The target was an RNA-binding protein from Bacteroidota.

Target sequence: MYYYVLSDSVIVTMNILVSNLSANIIADDLVTLFSVYGSVSFAAIVRDKKSGRSKGRAFLEMPHDAQGEQAILALNHSLLDGMEMLVQEIIYKPGEFNN

Starting nanobody, numbered sequentially along the chain: EVQLLESGGGLVQPGGSLRLSCAASGRTSLIYATGWFRQAPGKGREFVATISWDSGSTYYGDSVKGRFTISRDNSKNTAYLQMNSLRAEDTAVYYCAASLVYRSVMSGERAYVYWGQGTQVTVSS

All structures, and all judgments of whether a mutation helped, harmed or preserved binding, were computed rather than measured.

## L100I and V101T

In the variant carrying L100I and V101T in CDR3, predicted recognition of the target was greatly improved over the starting design. L100 had packed against target L33 alone, whereas I100 also reached L80. T101 kept valine's contacts with target L33 and L80 but gave up S78 and L79. Binder R103 gained contact with target S78 and a hydrogen bond to the L73 backbone. Two β-branched residues may have fitted this leucine-rich patch well, although their contributions were not separated. This variant became the template.

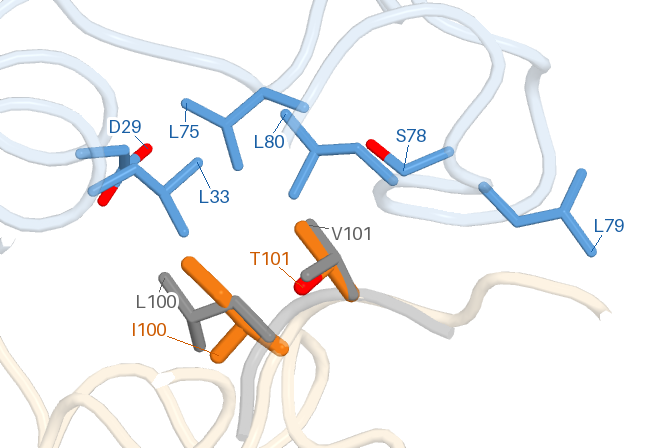
L100I and V101T near target L33, S78, L79 and L80, with old side chains in gray, new ones in orange and target residues in blue. These views use one predicted model apiece and draw its polar contacts as dashes; the description keeps to bonds found in a majority of the models.

## V113A

In simulations of the complex, the CDR3 variant V113A bound about as favorably as the template. Valine had contacted T32, L33 and V36 on a target helix, and alanine retained only T32. Binder R103 exchanged hydrogen bonds to the target backbone for one to Y37. The extra packing of valine therefore seemed dispensable. The template was unchanged.

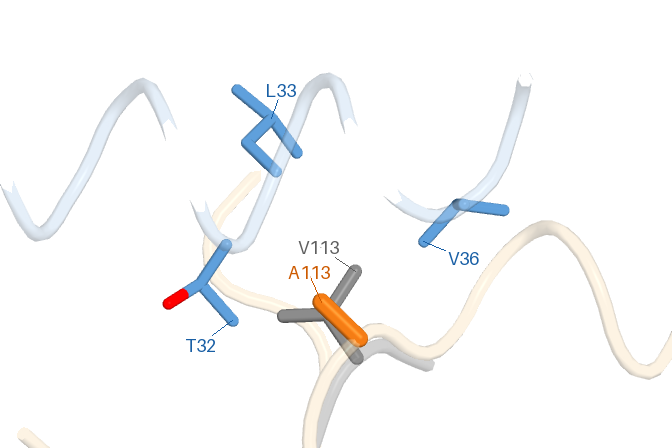
V113A beside target T32, L33 and V36.

## Y114I

Applied to the template, Y114I in CDR3 was predicted to be highly detrimental to binding. Tyrosine had packed against target T32, and with isoleucine the nanobody could no longer be placed reliably. A branched aliphatic side chain may have been a poor substitute for the flat ring. Y114 was retained.

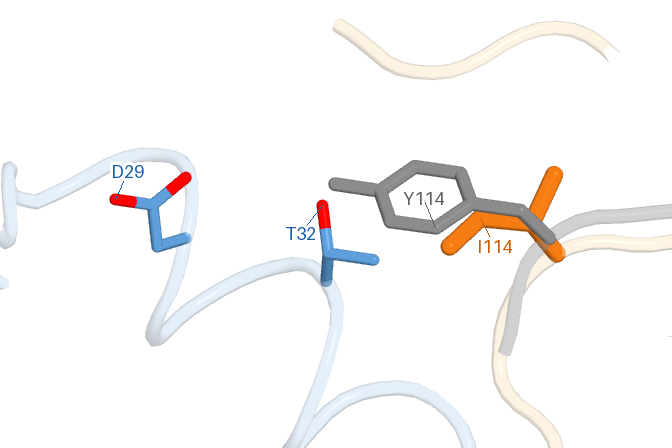
Y114I near target D29 and T32.

## Y102K

The model suggested that Y102K in CDR3 left affinity higher than before. Both residues packed against target L79 and formed a backbone-to-backbone hydrogen bond with it. Binder R103 gained a hydrogen bond to target Y37, while losing those to the L73 and A74 backbone and its contact with S78. Lysine's methylene chain can pack against a leucine while its charge stays solvated, but the local contacts did not explain its advantage. This variant became the template.

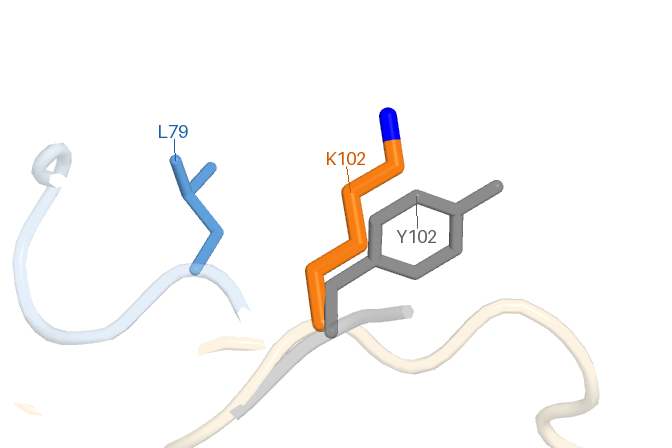
Y102K beside target L79.

## R110K and A111V

Owing to the CDR3 mutations R110K and A111V, the modelled complex strengthened. K110 packed against target V36 and Y37 as arginine had, and position 111 made no steady contact with either side chain. In CDR1, binder L30 gained contact with target I25. The similar local contacts left the source of the gain unclear. Both mutations were carried into the template.

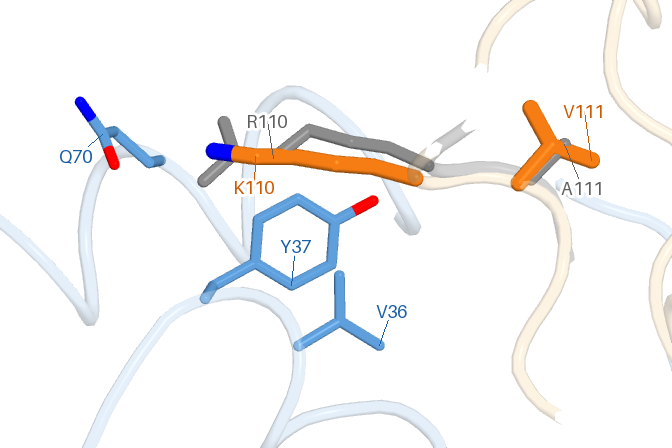
R110K and A111V near target V36, Y37 and Q70.

## K110R

In the K110R variant, predicted recognition was far poorer than in the template. The restored arginine lost steady contact with the target, although binder V111 now touched target V36. Binder L30, I100 and R103 also lost interactions with target I25, L33 and Y37, respectively. This reversion showed that lysine mattered when valine occupied position 111, perhaps because the bulkier guanidinium group fitted less easily there. K110 was kept.

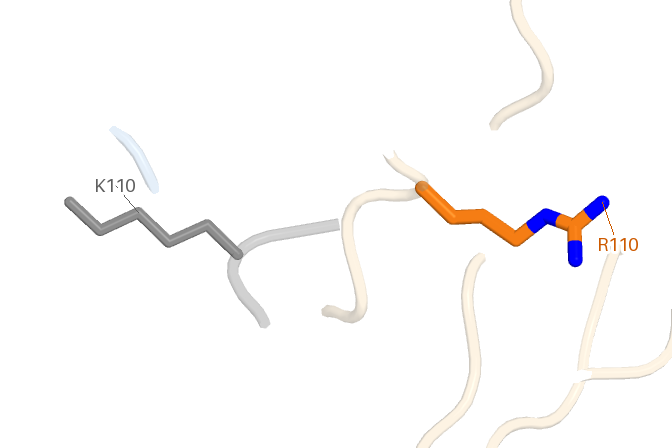
K110R, with the earlier binder laid onto the new pose and no target residue close enough to be drawn.

## K102L and R103V

In simulations, the variant with K102L and R103V bound much less favorably than the template. L102 preserved both the backbone hydrogen bond and the packing with target L79. V103, however, could not replace arginine's hydrogen bond to target Y37 and only grazed A74 and S78. Loss of a long polar side chain was a plausible cause, though K102L may also have contributed. Neither mutation was kept.

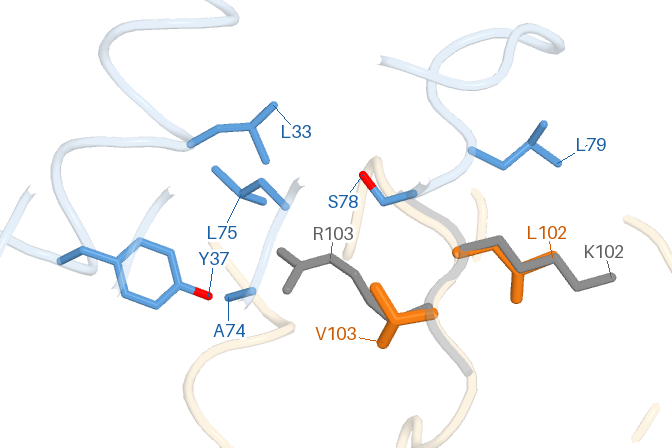
K102L and R103V near target Y37, A74, S78 and L79.

## R27V and L30N

Applied together, R27V and L30N in CDR1 were predicted to be severely detrimental, and no dependable binding pose emerged. R27 had formed a salt bridge with target D29, hydrogen-bonded to the N24 backbone and packed against I26. L30 had rested on target I25 and D81. The pair removed both a complementary charge and a hydrophobic contact, either of which could have mattered. The template was retained.

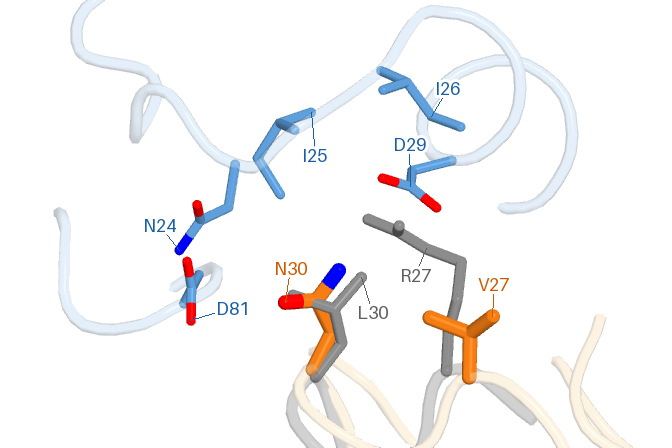
R27V and L30N, laid onto the earlier design's pose, near target N24, I25, I26, D29 and D81.

## I100L and K102Y

The model suggested that I100L and K102Y, both returns to starting residues, left affinity much lower. L100 kept target L33 but lost L80, and Y102 kept the backbone hydrogen bond to L79 without packing against it. Binder R103 shifted from target Y37 to the L73 and A74 backbone. The result agreed with the earlier preference for lysine at 102 and was compatible with a role for isoleucine in reaching L80. Both reversions were discarded.

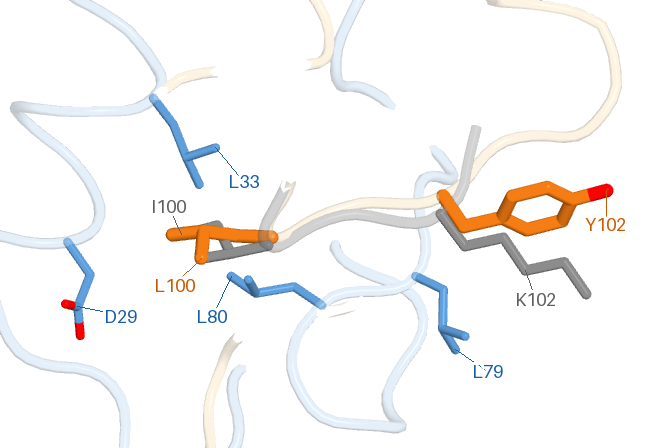
I100L and K102Y near target L33, L79 and L80.

## L30M and Y114N

With L30M and Y114N, the modelled complex weakened sharply. M30 still packed against target I25 but no longer against D81, and the small, polar N114 lost steady contact with the target, including T32. Removal of the ring at 114 had already proved costly, so the effect of methionine remained uncertain. The template was unchanged.

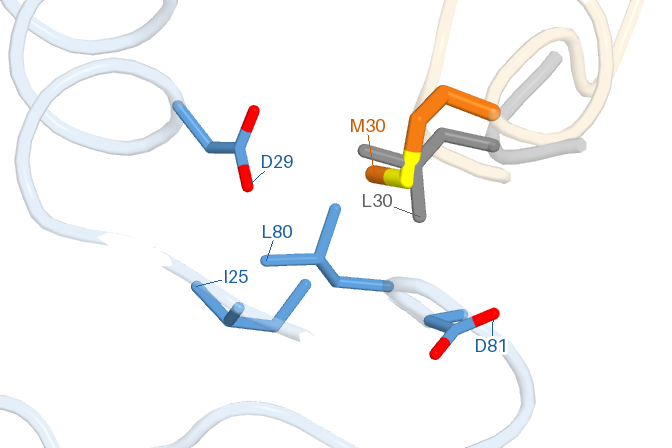
L30M near target I25, D29, L80 and D81.

## S29L and L30D

In the variant with S29L and L30D in CDR1, predicted recognition was far poorer, and the binder's position on the target became uncertain. Binder S29 had only brushed target D81, while L30 had packed against I25 and D81. An aspartate at 30 would replace a hydrophobic contact with a negative charge near target D29 and D81, so repulsion was a reasonable, though unisolated, explanation. Neither mutation was adopted.

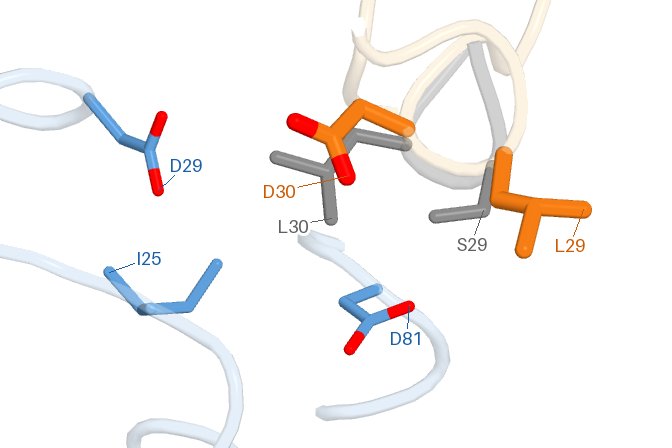
S29L and L30D, laid onto the earlier design's pose, near target I25, D29 and D81.

## V113F

In simulations, the V113F variant bound far less favorably than the template. Valine had sat against target T32 and L33, whereas phenylalanine gave no reliable pose. Since alanine had been tolerated, the space against this helix was probably too tight for a ring. V113 was retained.

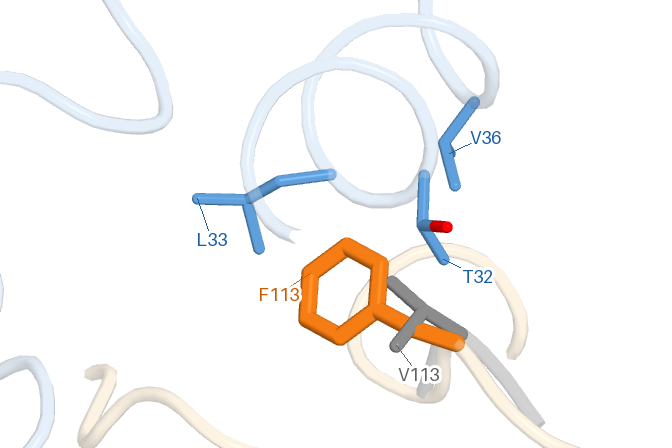
V113F beside target T32, L33 and V36.

## R27V and K102L

The combination of R27V and K102L was predicted to be strongly detrimental. The variant could not be positioned with confidence, having lost the arginine that engaged target N24, I26 and D29 and the lysine that lay against L79. K102L had previously been compatible with a defined pose, which pointed tentatively to R27V as the larger disruption. The template was kept.

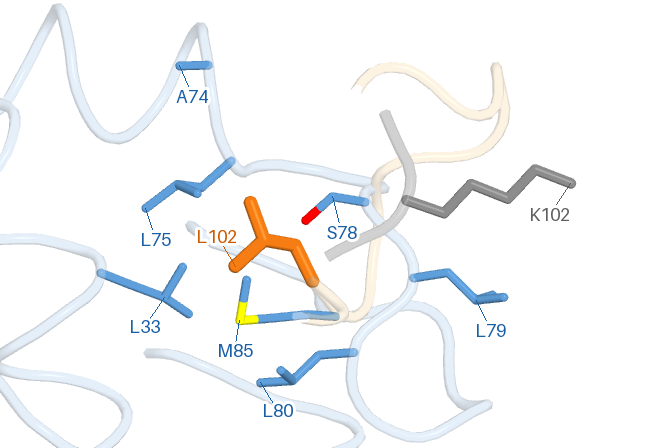
K102L, laid onto the earlier design's pose, near target S78, L79 and L80.

## Y114M

The model suggested that Y114M left affinity much lower than before. Methionine still packed against target T32, although binder L30 lost contact with target I25. Merely touching T32 was thus insufficient, and tyrosine's rigid ring or its hydroxyl may have helped to hold the loop in place. The mutation was dropped.

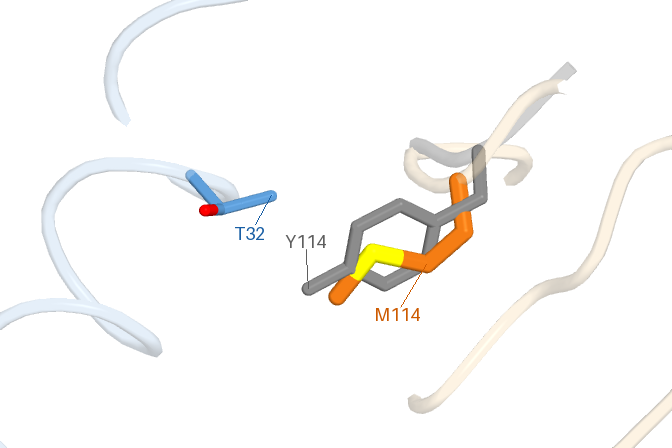
Y114M beside target T32.

## K102I

Owing to K102I, the modelled complex weakened substantially. Isoleucine maintained the backbone hydrogen bond and packing with target L79. Elsewhere, binder L30, I100 and K110 lost contact with target I25, L33 and V36, respectively, while binder R103 and V111 gained contact with A74 and V36. As lysine had outperformed both tyrosine and isoleucine, its flexibility or charge may have favored a better seating of the loop. K102 was retained.

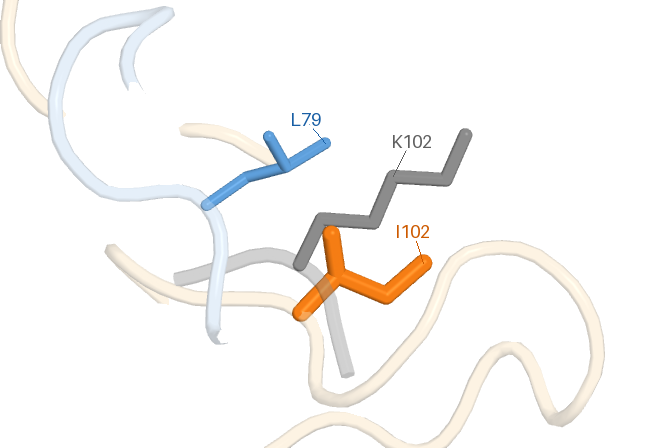
K102I beside target L79.

## R27H and I100V

In the variant with R27H and I100V, predicted recognition was much poorer than in the template, and no trustworthy pose was found. Histidine, shorter and mostly uncharged, was unlikely to reproduce arginine's salt bridge with target D29. Valine offered one carbon fewer than isoleucine for packing against target L33 and L80. The two effects could not be separated, and neither mutation was kept.

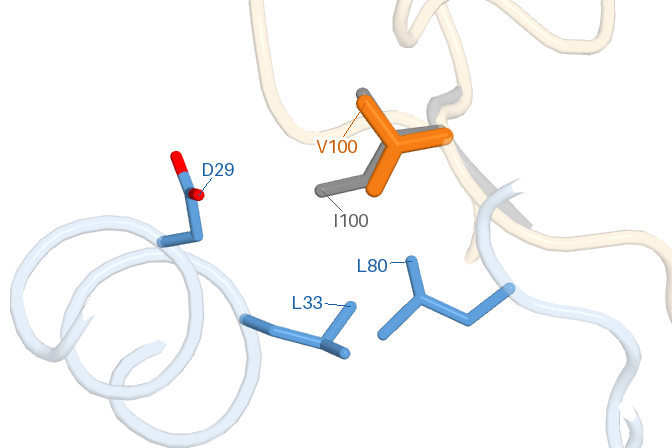
I100V near target D29, L33 and L80.

## L30V and R103L

In simulations, the variant with L30V and R103L bound far less favorably. The shorter V30 made only glancing contacts around target I25 and D81. L103 lost the hydrogen bond to target Y37 and lay loosely near Y37, A74, L75 and S78. Binder S104 gained a hydrogen bond to the target N76 backbone and contact with H77, which apparently did not compensate. The template was unchanged.

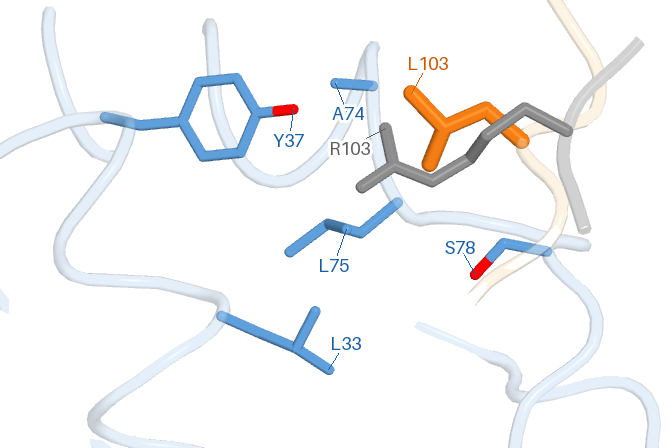
R103L near target Y37, A74, L75 and S78.

## V113Y

Applied to the template, V113Y was predicted to be highly detrimental. Tyrosine packed against target L33 and V36 but lost T32, and binder R103 gained interactions with target A74. As with phenylalanine, the ring probably demanded more room than the site offered. Valine was kept.

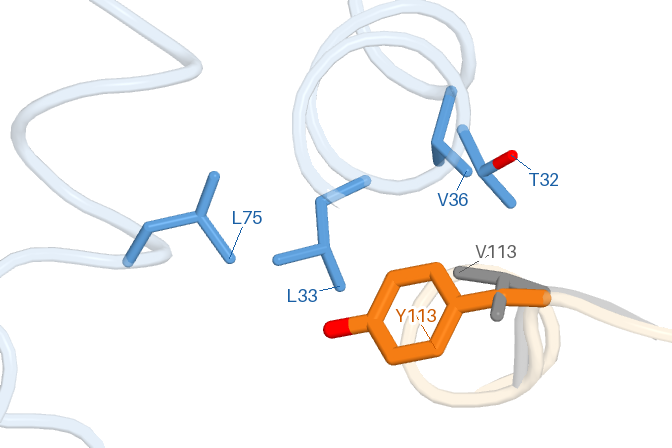
V113Y near target T32, L33, V36 and L75.

## R27Y and S29T

The model suggested that R27Y and S29T left affinity far lower. Y27 only grazed target N24, forfeiting the backbone hydrogen bond, the I26 packing and the D29 salt bridge. T29 lost serine's marginal contact with target D81. The missing arginine interactions were the likelier cause, and neither mutation was adopted.

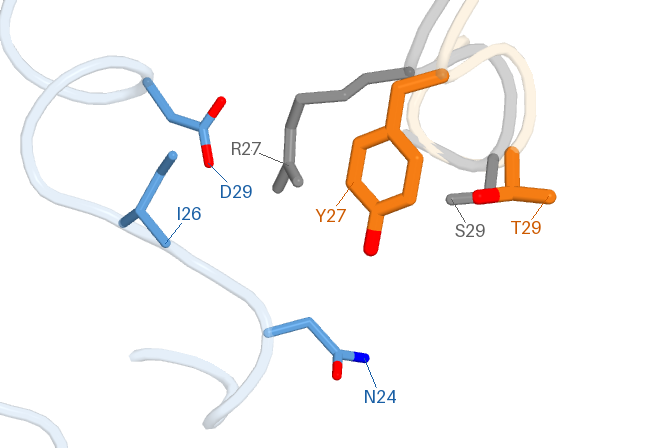
R27Y and S29T near target N24, I26 and D29.

## Final design

The best design carried L100I, V101T, Y102K, R110K and A111V. It was predicted to bind far better than the starting nanobody, with a confidently modelled interface.

Final sequence: EVQLLESGGGLVQPGGSLRLSCAASGRTSLIYATGWFRQAPGKGREFVATISWDSGSTYYGDSVKGRFTISRDNSKNTAYLQMNSLRAEDTAVYYCAASITKRSVMSGEKVYVYWGQGTQVTVSS

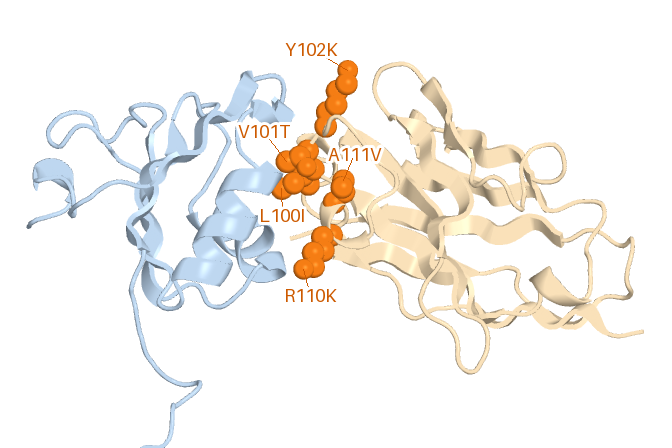
The final complex, with the target in pale blue, the binder in pale orange and side chains differing from the start as orange spheres.

The predictions favored a binder that covered target L33 and L80 with the compact, branched I100 and T101, and paired its backbone with target L79 at position 102, where lysine was best. Along the target helix bearing T32 and V36, they favored lysine at 110 alongside V111, a small residue at 113 and tyrosine at 114. They also supported R27 for target D29, L30 for target I25 and the hydrogen bond donor R103 for target Y37, although these positions were changed only in double mutations.

The computed results argued against aromatic residues at 113, aliphatic replacements at 102 or 114, and arginine at 110 next to V111. Less directly, they disfavored removing either arginine at 27 or 103, or placing a short or acidic side chain at 30.